Client: The target is 50S ribosomal protein L15 from Bacteroidota: MQRAVPKFGFKNINRVEYKAINLDALQKLAEEKNLSAVDVQTFIDAGLADKNDRIKILGNGELKLKLEVKAHAFSKSAKAAIEKLEGTIETL

The starting minibinder is: DFASVLVTLENAENEAMMGDAIDEFEEAIKKYGKREGLYYFYLMREKLKNFDSEELRRKFERIQRLYFQ

Predicted structure:
């Protein structure tokens, strides 16, 4: 059995990177802007993402609002929390 | 893919999020193979030390037995 971790640091400018947006950030954004739906452009406009980012919604924090959320990925906890409030997810 | 797993793992602050990371890791292994997963396996093992959870330990040990032994 081998336990080597042969990873060296390597920057690849073409690598796809995910921008994490947690439930508490969603809650704050929706409250402040009085939103019932959010998408990538919403996140860009709020300064939470750049034009070329892939967005993954994660489950940290509390969501208290019904929201329709469009993003590239959702963790299981994030999906459950959104749907618990009768919100929806759409994976782009 | 493993980039998606990495962002979940790096941001895991509680047992639920860590459980998400472990579940996503197994799904990625099944789709892309265990060879690329080895680096992420060791990262996950280190992060798991921050959690005092027998359930998370059992989930991770199962993955180790199935794919990395």
């Amino acid at each position: 059995m081998q336990r080597a971790v042969p990873k060296f640091g390597f920057k690849n400018i073409n690598r796809v990177e995910y921008k994490a947006i947690n439930l508490d950030a969603l809650q704050k954004l929706a409250e402040e802007k009085n939103l019932s739906a959010v998408d990538v452009q919403t996140f860009i406009d709020a300064g939470l993402a750049d034009k070329n980012d892939r967005i993954k919604i994660l489950g940290n924090g509390e969501l208290k609002l019904k929201l329709e959320v469009k993003a590239h990925a959702f963790s299981k906890s994030a999906k459950a929390a959104i749907e618990k409030l009768e919100g929806t997810i759409e994976t782009l | 893919d493993f980039a998606s797993v990495l962002v979940t793992l790096e941001n895991a602050e509680n047992e639920a999020m860590m459980g998400d990371a472990i579940d996503e890791f197994e799904e990625a292994i099944k789709k892309y193979g265990k060879r690329e997963g080895l680096y992420y396996f060791y990262l996950m093992r280190e992060k798991l030390k921050n959690f005092d959870s027998e359930e998370l330990r059992r989930k991770f040990e199962r993955i180790q037995r199935l794919y990395f032994q």

Consultant: Every structure and outcome here is computed rather than measured, so treat each as a plausible guess.

Client: After the first trial's binder replacements, valine 5 to glutamate, alanine 16 to threonine, methionine 17 to threonine and aspartate 20 to histidine, is binding more or less avid?

Consultant: Far less avid, the prediction suggests, with no reliable placement on the target. Originally, Met17 rests against target Leu58 and Asn60, and Asp20 hydrogen-bonds to target Ser77. Disturbing these contacts may matter, but no single replacement can be blamed. The start remains the working design.

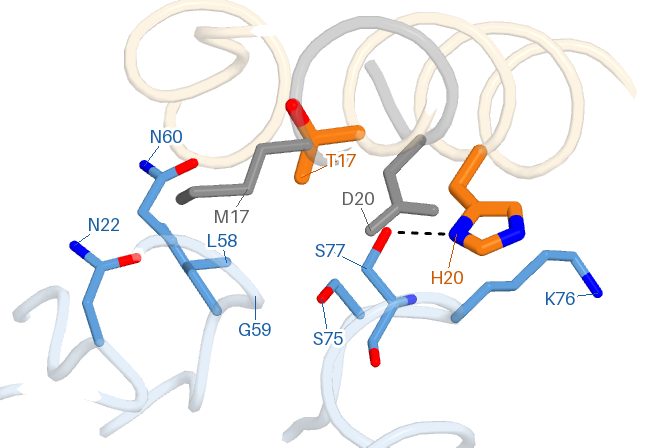
Aspartate 20 to histidine and methionine 17 to threonine, old side chains gray and new orange, with target Leu58, Asn60 and Ser77 in blue. In every panel, a dashed line is a polar contact in that particular model; the text goes by what most predictions agree on, which may be fewer bonds.

Client: What is your verdict on threonine 8 to glutamate, glutamate 13 to lysine, alanine 16 to leucine and lysine 30 to glutamate: help, hindrance or neither?

Consultant: A predicted help, and all four enter the working design. The binder shifts, and Glu8 replaces a hydrogen bond to target Lys56 with a salt bridge, also reaching target Leu58 and Ser75. The larger Leu16 sits against target Ser77, which alanine only grazed. Lys13 gives up a hydrogen bond to target Asn60, and position 30 makes no lasting contact. Charge pairing and fuller packing plausibly explain the gain.

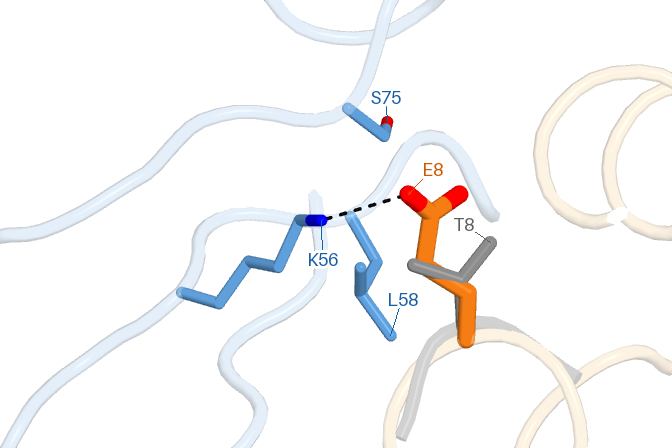
Threonine 8 to glutamate, with target Lys56, Leu58 and Ser75.

Client: Is complex formation favoured or disfavoured by serine 4 to glutamate?

Consultant: Favoured in the prediction, so Glu4 is carried forward. Serine hydrogen-bonded to target Lys56; glutamate forms a salt bridge with it, keeps contact with target Tyr18 and reaches target Ala73. Binder Glu4, Glu8 and Glu24 now all pair with that positive lysine.

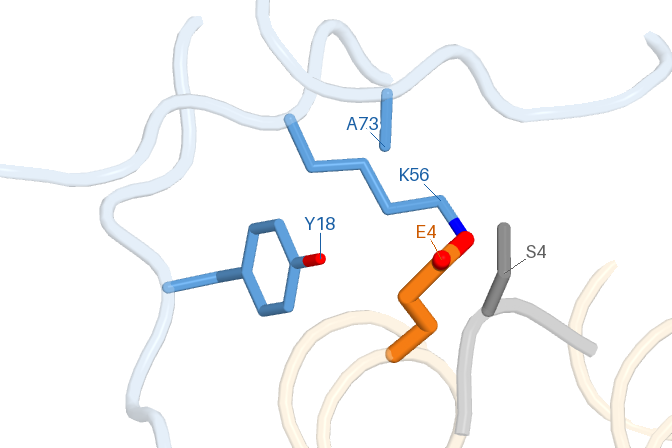
Serine 4 to glutamate, with target Tyr18, Lys56 and Ala73.

Client: Would aspartate 1 to proline, leucine 16 to phenylalanine, glutamate 24 to arginine and glutamate 36 to leucine raise or lower binding relative to the working design?

Consultant: Lower it sharply, by prediction, leaving no dependable arrangement. Arg24 puts a positive charge where glutamate paired with target Lys56, and Phe16 might crowd target Ser77, though neither effect is isolated.

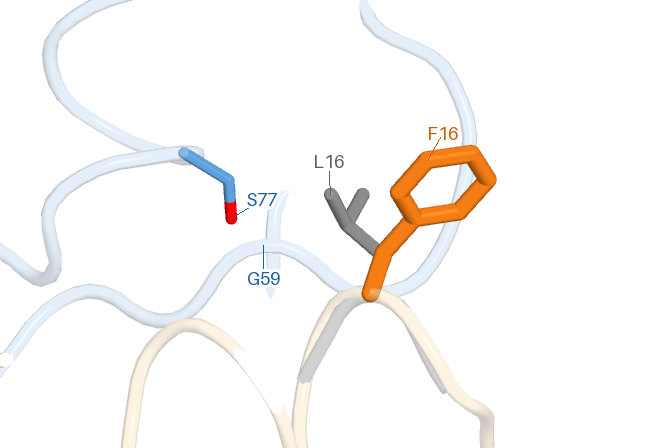
Leucine 16 to phenylalanine, with target Gly59 and Ser77.

Client: What would you expect from aspartate 1 to valine, valine 7 to phenylalanine, glutamate 8 to glutamine and glutamate 36 to glutamine?

Consultant: I expect much weaker binding; no convincing complex emerges. Val7 nestles among target Tyr18, Ala20 and Lys56, where a ring may not fit, and neutral Gln8 cannot keep the salt bridge to that lysine.

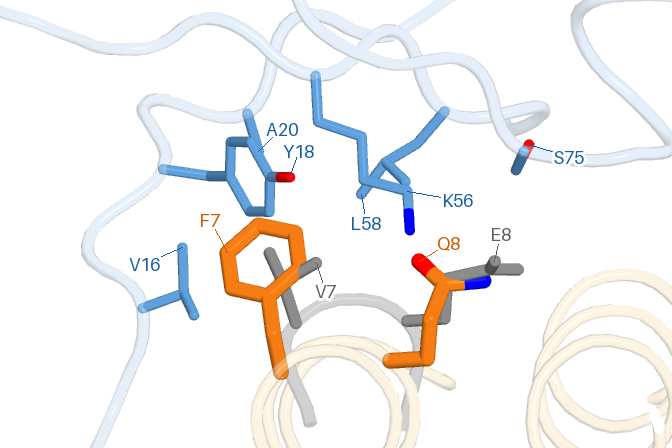
Valine 7 to phenylalanine and glutamate 8 to glutamine, with target Tyr18, Ala20 and Lys56.

Client: Might alanine 3 to lysine, valine 7 to leucine, asparagine 11 to serine and tyrosine 42 to methionine make binding poorer?

Consultant: Yes, poorer binding is expected. Lys3 trades packing against target Val16 and Tyr18 for a hydrogen bond to that valine's backbone. The shorter Ser11 only brushes target Leu58, and binder Glu8 leaves target Ser75. Leu7 keeps valine's partners, so packing lost elsewhere may be responsible.

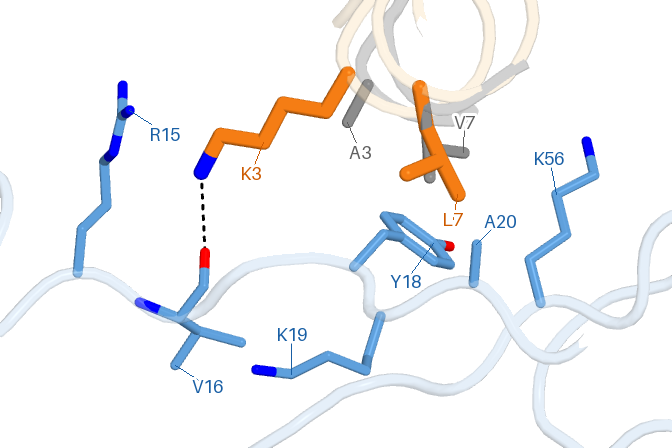
Valine 7 to leucine and alanine 3 to lysine, with target Val16, Tyr18 and Ala20.

Client: After lysine 13 to arginine, is binding more or less avid?

Consultant: Apparently neither; predicted binding is about the same, and Lys13 stays. This loop lysine only skims target Asn60, and arginine finds no lasting partner, so little seems at stake.

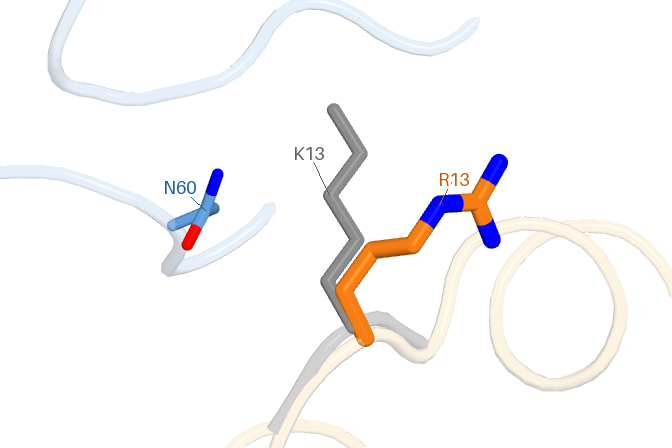
Lysine 13 to arginine, with target Asn60.

Client: Are glutamate 4 to lysine, valine 7 to leucine, methionine 17 to serine and glutamate 36 to aspartate a help, a hindrance or neither?

Consultant: A large predicted hindrance, with the binder's position left uncertain. Lys4 may repel target Lys56, while serine is probably too small to replace Met17 against target Leu58.

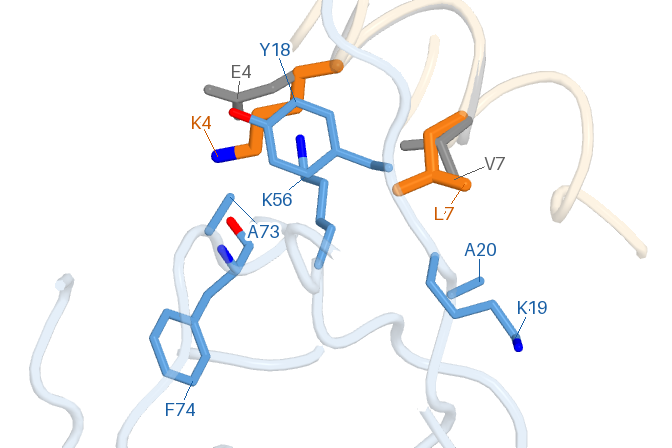
Valine 7 to leucine and glutamate 4 to lysine, with target Tyr18, Ala20 and Lys56.

Client: Do glutamate 4 to serine, leucine 16 to isoleucine, methionine 17 to glycine and glutamate 26 to leucine favour or disfavour the complex?

Consultant: They strongly disfavour it, as modelled. Ser4 keeps hydrogen bonds to target Lys56 but no salt bridge, Ile16 scarcely reaches target Ser77, and Gly17 has no side chain to offer target Leu58. The binder moves, and its Asn11 replaces its Asn14 in bonding to target Asn60. The losses probably add up.

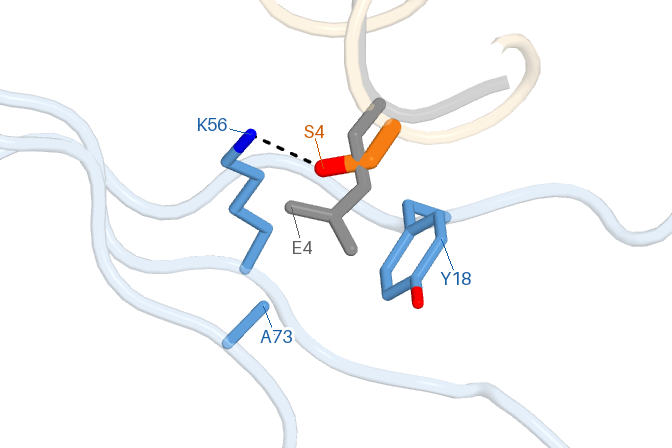
Glutamate 4 to serine, with target Tyr18, Lys56 and Ala73.

Client: Would aspartate 1 to asparagine, alanine 3 to valine, asparagine 14 to aspartate and arginine 45 to lysine raise or lower binding?

Consultant: Lower it greatly, the prediction says. Val3 keeps alanine's partners, but Asp14 loses the hydrogen bond to target Asn60, perhaps because its side chain can no longer donate one. The binder also resettles, its Val7 leaving target Ala20 and its Asp20 losing a hydrogen bond to target Ser75.

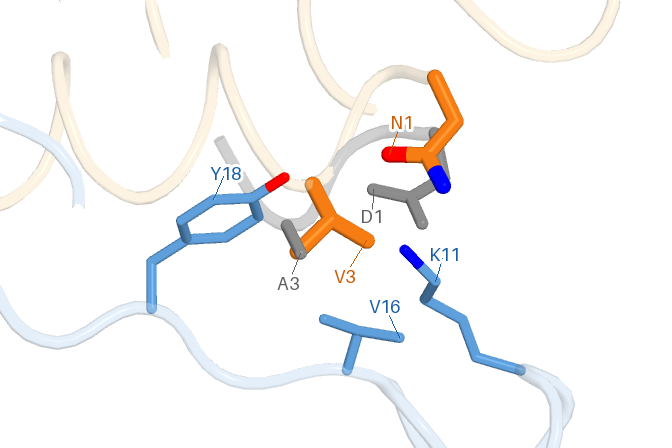
Alanine 3 to valine and aspartate 1 to asparagine, with target Val16 and Tyr18.

Client: What should alanine 3 to glutamate, glutamate 4 to alanine, glutamate 54 to proline and arginine 65 to lysine do to binding, if anything?

Consultant: They are expected to weaken it. Glu3 gains a salt bridge to target Arg15, but Ala4 forfeits the one to target Lys56, and the repositioned binder loses contacts with target Ser75. The new bridge apparently cannot compensate. Pro54, away from the interface, could also strain its helix.

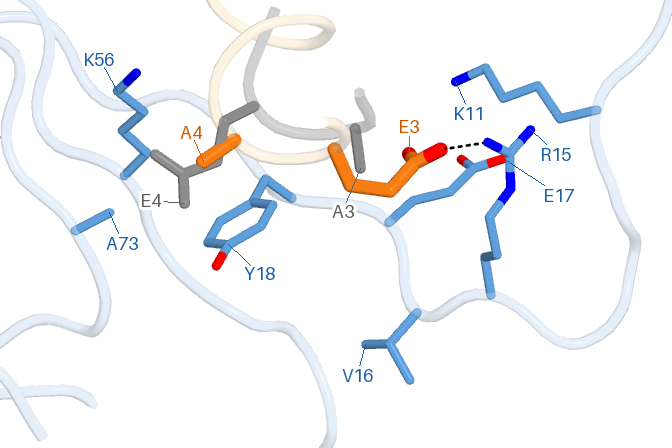
Alanine 3 to glutamate and glutamate 4 to alanine, with target Arg15, Tyr18 and Lys56.

Client: Might glutamate 4 to serine, methionine 17 to threonine, glutamate 26 to leucine and leucine 38 to isoleucine make binding poorer?

Consultant: No, predicted binding is similar, and the working design stands. Ser4 lacks the salt bridge to target Lys56, but with the binder shifted, Thr17 lies against target Gly59 and Asn60 and hydrogen-bonds to the latter. Binder Asn11 and Lys13 also engage that asparagine as binder Asn14 lets go. These gains may offset the losses.

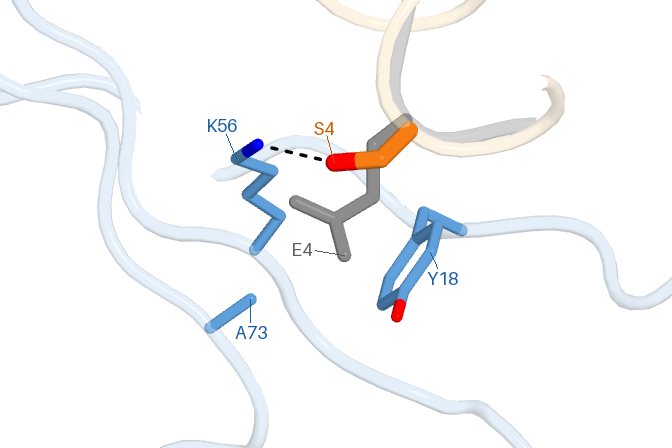
Glutamate 4 to serine, with target Tyr18, Lys56 and Ala73.

Client: After glutamate 8 to threonine, is binding more or less avid?

Consultant: Less avid, by prediction. Threonine still touches target Leu58 but offers target Lys56 a hydrogen bond in place of a salt bridge. This trial isolates position 8, suggesting that glutamate's charge and reach contributed to the earlier gain.

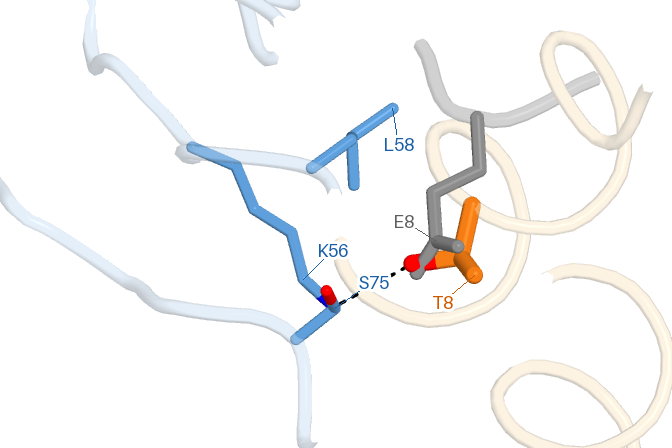
Glutamate 8 to threonine, with target Lys56, Leu58 and Ser75.

Client: Your verdict on methionine 17 to asparagine?

Consultant: A major computed hindrance. Asn17 hydrogen-bonds to target Asn60 but loses methionine's packing there and on target Leu58, while binder Asn14 loses its own bond. Nonpolar contact seems important here; threonine, in its combined trial, kept some packing.

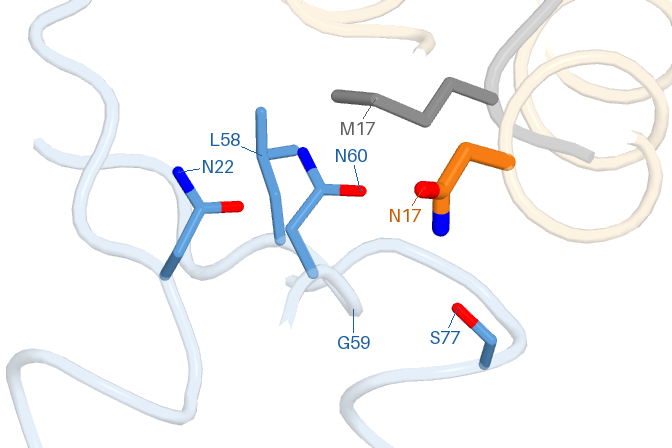
Methionine 17 to asparagine, with target Leu58, Gly59 and Asn60.

Client: Is complex formation favoured or disfavoured by glutamate 8 to arginine?

Consultant: Heavily disfavoured in the prediction, with no trustworthy placement. Neutral threonine only removed the salt bridge; a bulky positive side chain probably also repels target Lys56.

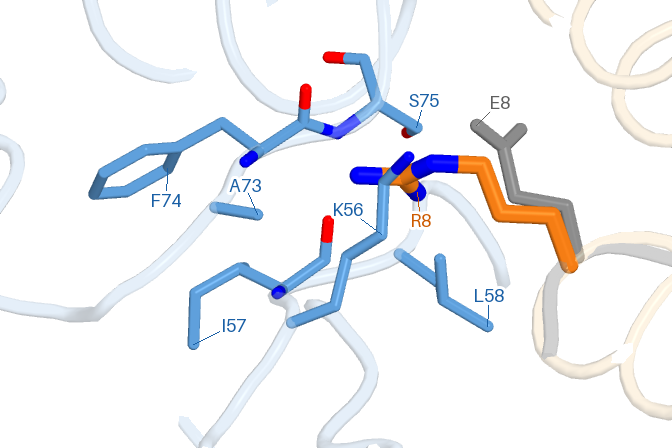
Glutamate 8 to arginine, with target Lys56, Leu58 and Ser75.

Client: Would glutamate 4 to tyrosine raise or lower binding?

Consultant: It is expected to lower it. Tyrosine lies against target Tyr18, Arg54, Lys56 and Ala73, but the salt bridge disappears and binder Val7 loses contact with the lysine. Broader packing seems a poor substitute for charge.

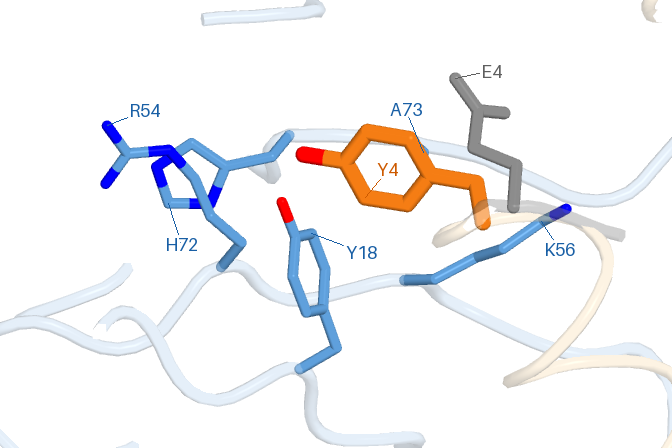
Glutamate 4 to tyrosine, with target Tyr18, Arg54, Lys56 and Ala73.

Client: Which design is best overall?

Consultant: The working design from the third trial, predicted to be far better than the start, with Glu4, Glu8, Lys13, Leu16 and Glu30 carried forward: DFAEVLVELENAKNELMMGDAIDEFEEAIEKYGKREGLYYFYLMREKLKNFDSEELRRKFERIQRLYFQ

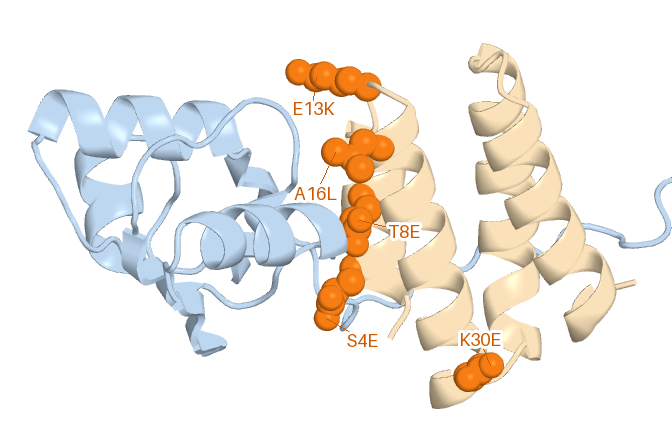
The final complex, target pale blue and binder pale orange, with side chains that differ from the start as orange spheres.

Client: What does this target want from a binder?

Consultant: The predictions favour glutamates at binder positions 4, 8 and 24 around target Lys56, with single replacements supporting the first two. Binder Asp23 pairs with target Lys76, Asp20 hydrogen-bonds to target Ser75 and Ser77, and Asn14 to target Asn60.

They also favour close packing: compact binder Ala3 and Val7 against target Tyr18, Leu16 against target Ser77, and Asn11 and Met17 against target Leu58. Apart from Met17, that evidence comes from combined replacements.

They argue against positive charges facing target Lys56, against asparagine at binder position 17 and, less certainly, against tiny side chains there or aromatic rings at positions 7 and 16.